Target, shikimate kinase from Propionibacteriaceae: MLIGAPGSGKSAVGALLAERWGVPHHDVDALIEAEVGTTIAEVFATHGEEWFRRVEVETTAATLGRTGVVSLGGGAPLAPATQQALAGEVVVWLQVSVPVAAGRVGLNVARPLLLGNVRGRLMKLLEQRTPVYRSLATHTVDTDGLDPAQVADQVAAAVVVR

Starting binder: SYKEEFEAAIEAVEEYKERLEEVLENDPDIDPDLRREMERLVERIEEFKKLLEKLIDKLENGEEISKDMIEEVFELYFSLGEKAQEALERHQ

A model of the two together, with the target as the first chain:
């Protein structure tokens, strides 16, 4: 199970680990879209955030029963039911600093006004979510200065997957 | 304001969409998995823009937008930016 903020590389690292281990990669956000038949943005627009959160919790729980590498959306670990479902699971927190995350999300080349606001919002997001990620993680990997393949190497070494 | 932030986010994701569409139009030999990923990203960006337009309409009508919705909008924005940048970098 991979958790972390935007810019931590959860999906890219998850895909690499799955390929390395010969198992499926389950991106929960992608599974939600497949189940509902549309994008998460459309779900928010038509059904609202509360409905999405219920689907997110249910999809996460169903996915934990599957073989493979699971990547959670950044907000998914905040739900109490999801935190309970993660108890006893191997949870790897992919840590990232704000400057690195901003570069990885590609927003440091956007318009100057948006860059300032986006960096501040990313900082707030990381600050608010870090205690939750830390409390859930069984393993932590710092992604700063590493590409996804290097991160995948460190996750594999930390978890000692059979 | 949130309206100004949403308008700037629309411009930013539109720039990502244009870059992705340029790759899709100009590289017929692109890796099939990467092509499919870029096509899905374009679709996601289009729907994200529609969401932002609805939220802007709500603000213009004096409606409030919940804190949870605002957080999720920026979560989606960051996720789209990350995935678009990764896809464009893999192409190069």
């Amino acid at each position: 199970m991979l958790i972390g903020a935007p810019g931590s590389g959860k999906s890219a690292v998850g895909a690499l680990l799955a390929e390395r281990w010969g198992v499926p990669h389950h991106d929960v956000d992608a599974l939600i879209e497949a189940e509902v038949g549309t994008t998460i943005a459309e779900v928010f627009a038509t059904h609202g955030e509360e409905w999405f959160r219920r689907v997110e919790v249910e999809t996460t729980a169903a996915t934990l029963g599957r073989t493979g590498v699971v990547s959670l959306g950044g907000g998914a670990p905040l739900a109490p039911a999801t935190q309970q479902a993660l108890a006893g699971e191997v949870v790897v927190w992919l840590q990232v600093s704000v400057p690195v995350a901003a570069g990885r999300v590609g927003l440091n080349v956007a318009r100057p006004l948006l860059l300032g606001n986006v960096r501040g919002r990313l900082m707030k997001l990381l600050e608010q979510r870090t205690p939750v990620y830390r409390s859930l993680a069984t393993h932590t990997v710092d992604t700063d200065g590493l590409d996804p393949a290097q991160v995948a190497d460190q996750v594999a070494a930390a978890v000692v997957v059979r | 304001s949130y309206k100004e932030e949403f308008e700037a986010a629309i411009e930013a994701v539109e720039e990502y969409k244009e870059r992705l569409e340029e790759v899709l139009e100009n590289d017929p030999d692109i890796d099939p998995d990467l092509r499919r990923e870029m096509e899905r990203l374009v679709e996601r960006i289009e729907e994200f823009k529609k969401l932002l337009e609805k939220l802007i309409d709500k603000l213009e009508n004096g409606e409030e937008i919940s804190k949870d919705m605002i957080e999720e909008v920026f979560e989606l924005y960051f996720s789209l930016g990350e995935k678009a940048q990764e896809a464009l970098e893999r192409h190069q």

All structures and binding outcomes here are computed from modelled interfaces, not measured.

## Trial 1

If I introduce Y2F, E11M and E82D into the starting binder, our template, does predicted binding go down?

Prediction: Yes, it drops, and the binder has no reliable placement. In the template, Tyr2 only grazes target Arg121, Glu11 forms a salt bridge with target Arg111, and Glu82 hydrogen-bonds to the backbone of target Gly7 and Gly9. Methionine lacks the charge and aspartate may fall short, but the effects cannot be separated.

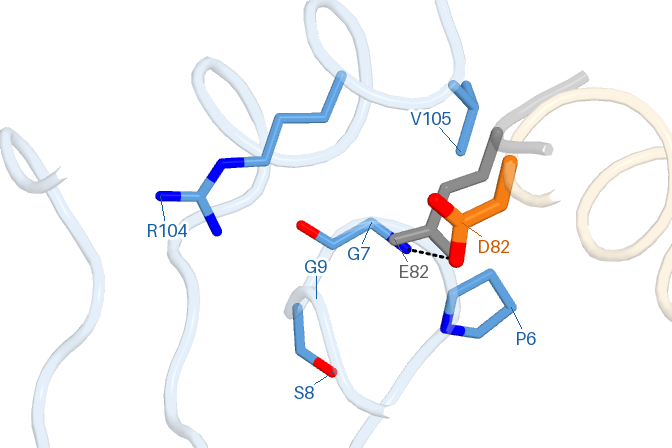
E82D near target Gly7 and Gly9, with the old side chain gray, the new one orange and target residues blue. These views use one predicted model apiece and draw its polar contacts as dashes; some don't hold up in repeat predictions, and the text doesn't count them.

## Trial 2

True or false: E5I, K54L and E82S strengthen modelled binding.

Prediction: False; binding weakens, with no dependable pose. Isoleucine cannot keep binder Glu5's salt bridge to target Arg121, and serine lacks Glu82's reach and charge. Binder Lys54, which only brushes target Ala45, seems a lesser suspect.

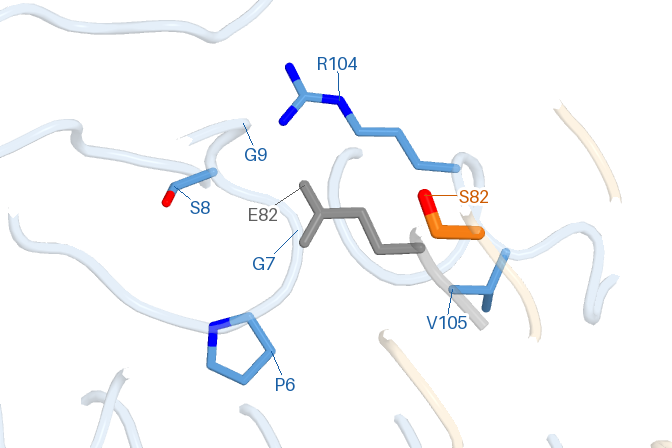
E82S beside target Gly7, Gly9 and Val105.

## Trial 3

Do E5A, R44I, M69H and L76N compromise predicted binding relative to the template?

Prediction: Yes, and the pose becomes uncertain. The binder gives up the charges that pair with target Arg121 and Glu33. Its Met69 and Leu76, both lying against target Phe44, become more polar, probably a poor match for that ring.

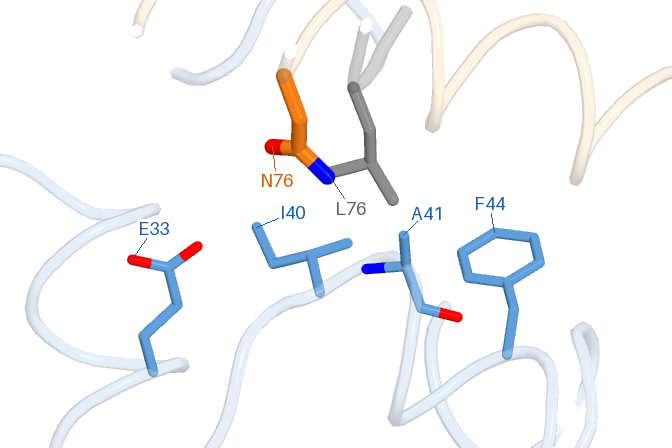
L76N among target Ile40, Ala41 and Phe44.

## Trial 4

Is the E47S version expected to bind better than the template?

Prediction: Yes, it is the better binder. On the binder's second helix, Glu47 rests on target Thr39, close to the like charge of target Glu42. Serine keeps the Thr39 contact, adds a hydrogen bond to it and presumably relieves the repulsion, although binder Phe48 loosens from target Ala41. E47S joins the template.

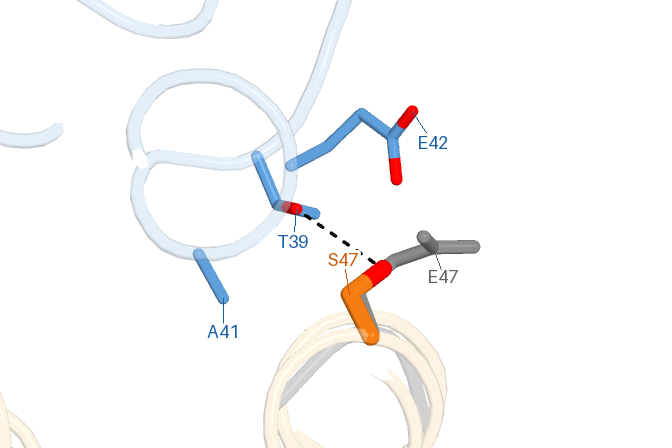
E47S next to target Thr39 and Glu42.

## Trial 5

How would you describe the impact of E5G on modelled binding?

Prediction: Negative, most likely. Glycine removes the first helix's salt bridge from position 5 to target Arg121, and binder Leu76, Tyr77 and Phe78 each lose a packing contact. New polar contacts elsewhere apparently do not compensate. This lone change suggests the acid matters.

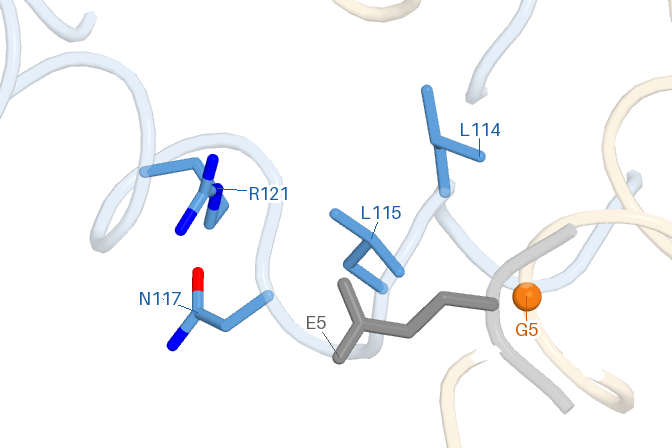
E5G near target Leu114, Leu115 and Arg121.

## Trial 6

Does predicted binding get worse or better with A8V, R44Q and I70V?

Prediction: Most likely neither. Binder Val8 sits on target Leu114 as alanine does, and position 70 still only skims target Arg121. Binder Gln44 replaces arginine's salt bridge to target Glu33 with a hydrogen bond, so a positive charge seems optional there. The template stays.

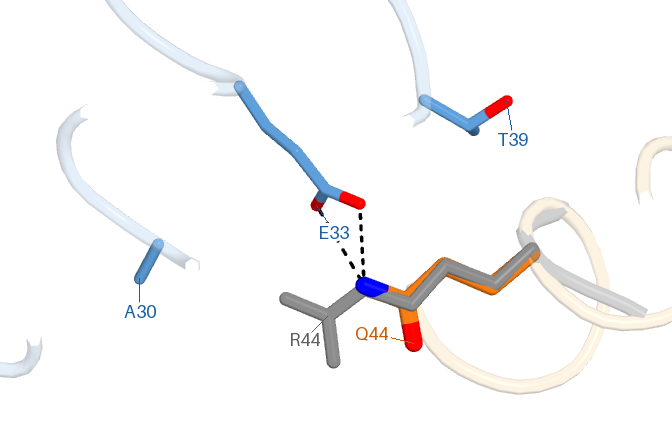
R44Q facing target Glu33.

## Trial 7

If I introduce A8V, Y16D, K50R and F74M, does computed binding go down?

Prediction: Yes, it drops, and the binder shifts. Its Val8 moves to target Pro112, and Asp16 trades tyrosine's packing on target Gly106 for pairing with target Arg111. Binder Arg50 reaches target Glu42, while Met74 spreads from target Arg121 onto Val118 and Leu122. These gains may not offset losing the salt bridge from binder Glu5 to Arg121 and Leu76's contact with target Phe44.

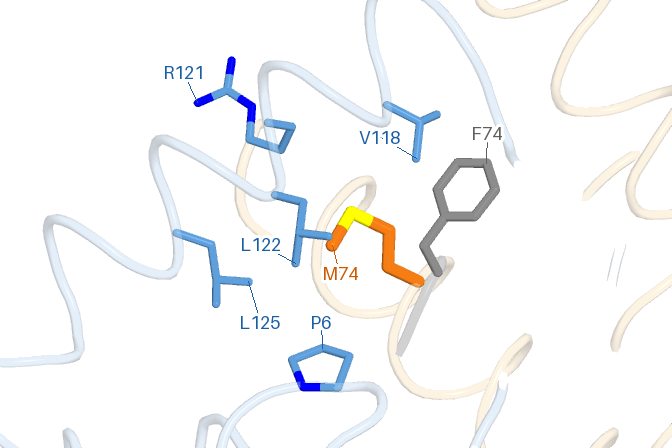
F74M near target Val118, Arg121 and Leu122, with the old binder laid onto the new pose.

## Trial 8

True or false: E43R, E72F, E75I and F78H strengthen predicted binding.

Prediction: False; binding is far weaker, with no credible pose. Binder Glu43 lies on target Thr39, but the third helix probably loses more. Its Glu72 and Glu75 pair with target Arg53 and Arg129, and Glu75 also hydrogen-bonds to the target's Gly74 and Gly75 backbone; nonpolar replacements can do neither. Histidine likely suits binder Phe78's greasy pocket poorly.

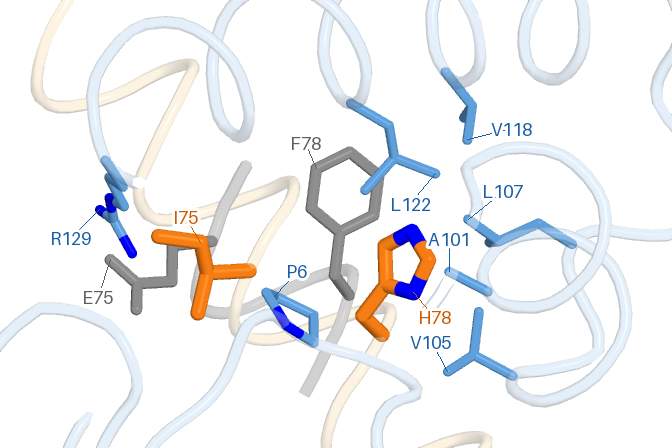
F78H and E75I amid target Pro6, Val105, Val118, Leu122 and Arg129.

## Trial 9

Do E11D, R44A, K83E and Q85F compromise modelled binding?

Prediction: Yes, severely, leaving the placement unresolved. The binder shortens its partner for target Arg111, removes one for target Glu33 and reverses the charge facing target Asp27. That reversal, K83E, plausibly turns attraction into repulsion, though it is never tested alone. Binder Gln85 has only glancing contacts to lose.

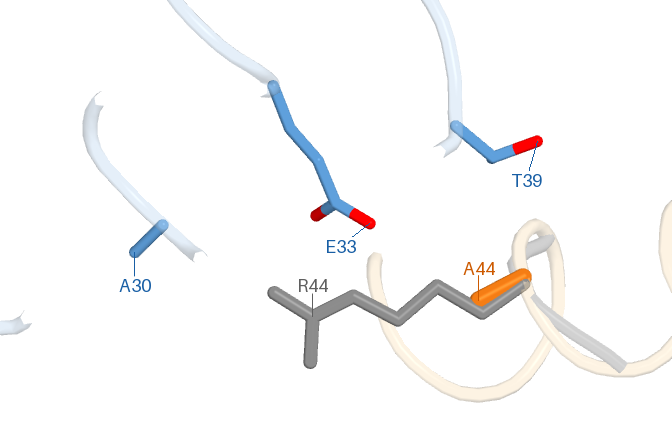
R44A opposite target Glu33.

## Trial 10

Is the version with E4K, K54Q and G81Y expected to bind better than the template?

Prediction: No, it is a poorer binder. Binder position 4 makes no lasting contact either way, and Gln54 loses lysine's hydrogen bond to the target's Ala45 backbone. Binder Tyr81 settles on target Val105 and Gly106, but Tyr16, Tyr77 and Phe78 lose contacts, perhaps displaced by the added bulk.

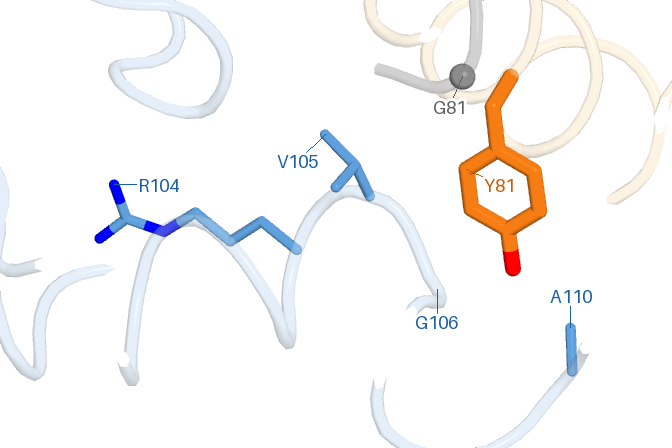
G81Y against target Val105 and Gly106.

## Trial 11

How would you describe the impact of E5Y, R44E and I70V on computed binding?

Prediction: Strongly negative, most likely, and no pose can be trusted. Tyrosine removes the binder acid paired with target Arg121, while Glu44 would face the like charge of target Glu33. I70V, already part of a neutral trial, is a less likely cause.

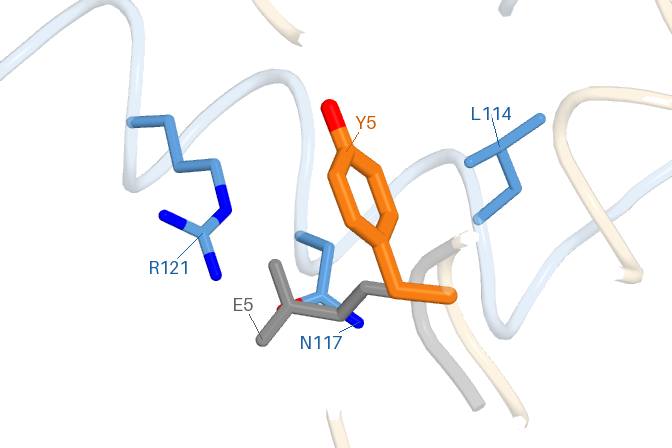
E5Y near target Asn117 and Arg121.

## Trial 12

Does predicted binding get worse or better with E5D, R44Q, F48L and E72G?

Prediction: Better, most likely. Binder Asp5 keeps the salt bridge to target Arg121, adding a hydrogen bond to target Asn117 and packing on Val118. Binder Gln44 hydrogen-bonds to target Glu33, and position 48 stays marginal. Gly72 surrenders glutamate's packing and its salt bridge to target Arg53, evidently an affordable loss. Asp5 may drive the gain, but is not isolated. All four changes enter the template.

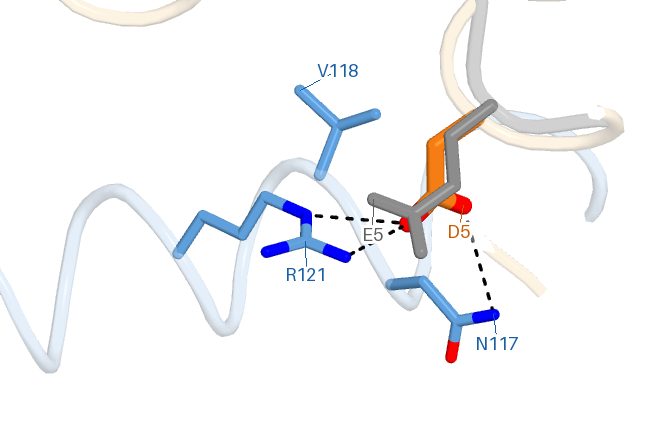
E5D with target Asn117, Val118 and Arg121.

## Trial 13

If I introduce M69Q, L76K, E82I and E86Q, does modelled binding go down?

Prediction: Yes, steeply, and no convincing pose emerges. Polar side chains replace the binder's hydrophobic pair on target Phe44, while isoleucine cannot make Glu82's hydrogen bonds to target Gly7 and Gly9. Either could explain the drop; binder Glu86 is peripheral.

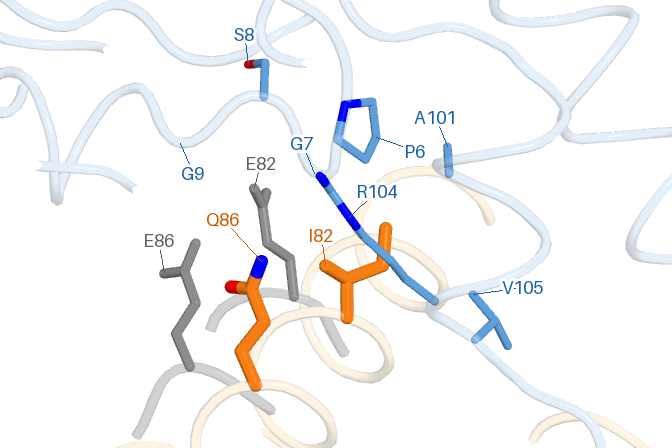
E82I and E86Q by target Gly7, Gly9 and Val105.

## Trial 14

True or false: L51I, D68N and L76R strengthen predicted binding.

Prediction: False; binding is much weaker. Binder Asn68 turns a like-charge encounter with target Glu49 into a hydrogen bond, and Arg76 pairs with target Asp29. Yet both Ile51 and Arg76 lose the packing their leucines make on target Phe44, which probably outweighs the polar gains.

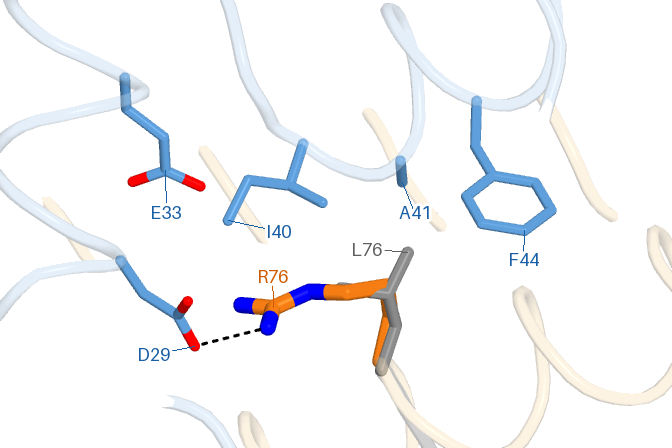
L76R among target Asp29, Ile40, Ala41 and Phe44.

## Trial 15

Does K54M compromise computed binding relative to the template?

Prediction: No, it roughly matches it. The binder exchanges a hydrogen bond to the target's Ala45 backbone for packing on the same residue, apparently an even trade. The template keeps lysine.

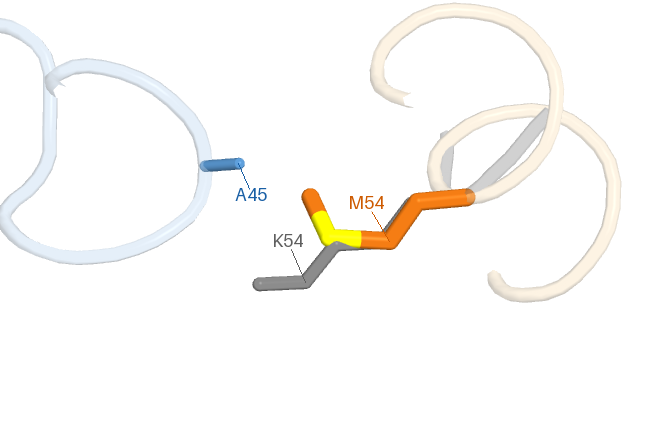
K54M beside target Ala45.

## Trial 16

Is the version with K50R, D68G and V73T expected to bind better than the template?

Prediction: Yes, it is the better binder. Its Arg50 forms a salt bridge with target Glu42, where lysine has no steady partner. Gly68 removes an acid near target Glu49, and position 73 still only grazes target Phe44. Better charge matching is a plausible reason, although K50R also appears in the weaker trial 7. All three changes carry forward.

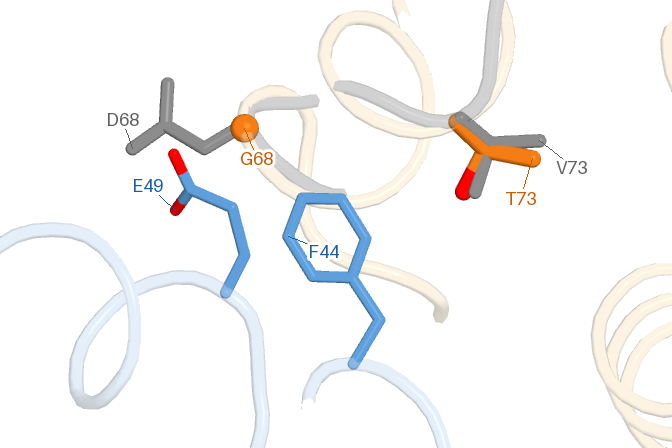
D68G and V73T near target Glu49 and Phe44.

## Trial 17

How would you describe the impact of Y2D, E11R and E18R on predicted binding?

Prediction: Positive, most likely. Binder Asp2 replaces tyrosine's packing on target Arg121 with a salt bridge, joining Asp5 there. Binder Arg11 and Glu15 no longer pair with target Arg111, and position 18 remains free of stable contacts. The extra acid at Arg121 may outweigh those losses. All three changes are kept.

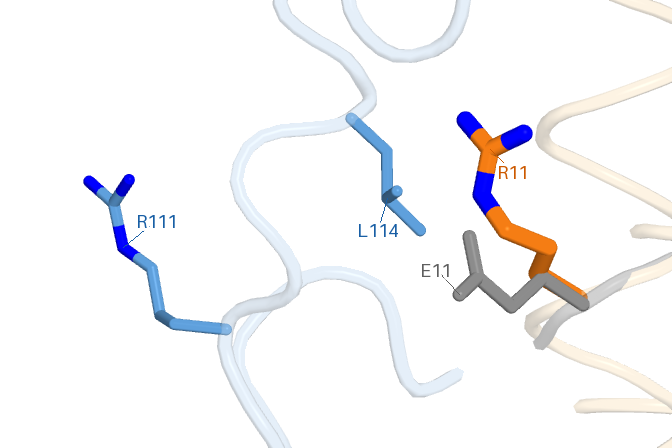
E11R near target Arg111 and Leu114.

## What the target wants

Trial 17 gives the best design overall, with a confidently modelled interface and far better predicted binding than the start: SDKEDFEAAIRAVEEYKRRLEEVLENDPDIDPDLRREMERLVEQIESLKRLLEKLIDKLENGEEISKGMIEGTFELYFSLGEKAQEALERHQ

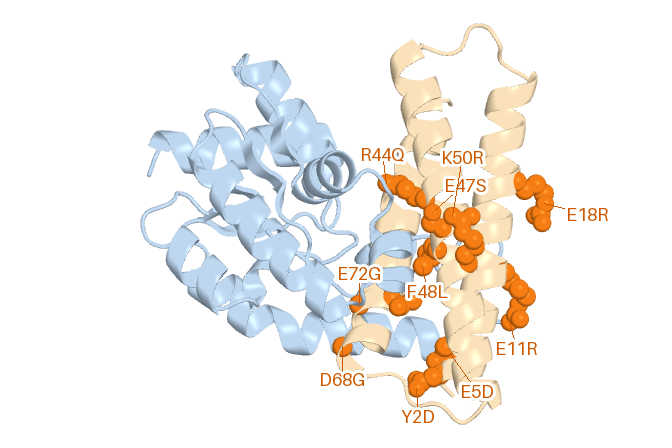
The final complex, target pale blue and binder pale orange, with side chains that differ from the start as orange spheres.

The predictions favor hydrophobic binder side chains on two patches: Leu51, Met69 and Leu76 around target Phe44, and Tyr77 and Phe78 against target Leu107 and Val118. They favor binder acids at 2 and 5 for target Arg121, Glu75 for target Arg53 and Arg129, and Glu82 for the target's Gly7 and Gly9 backbone.

Near target acids, they favor neutral or positive binder residues: Gln44 at Glu33, Ser47 and Arg50 near Glu42, Gly68 near Glu49, and Lys83 at Asp27. They disfavor acids in those places, polar residues at 76 or 78, bulk at 81, and losing the acid at 5 or replacing Glu82. Most of these preferences are inferred from grouped changes; the gain from E47S and the loss from E5G have the most direct support.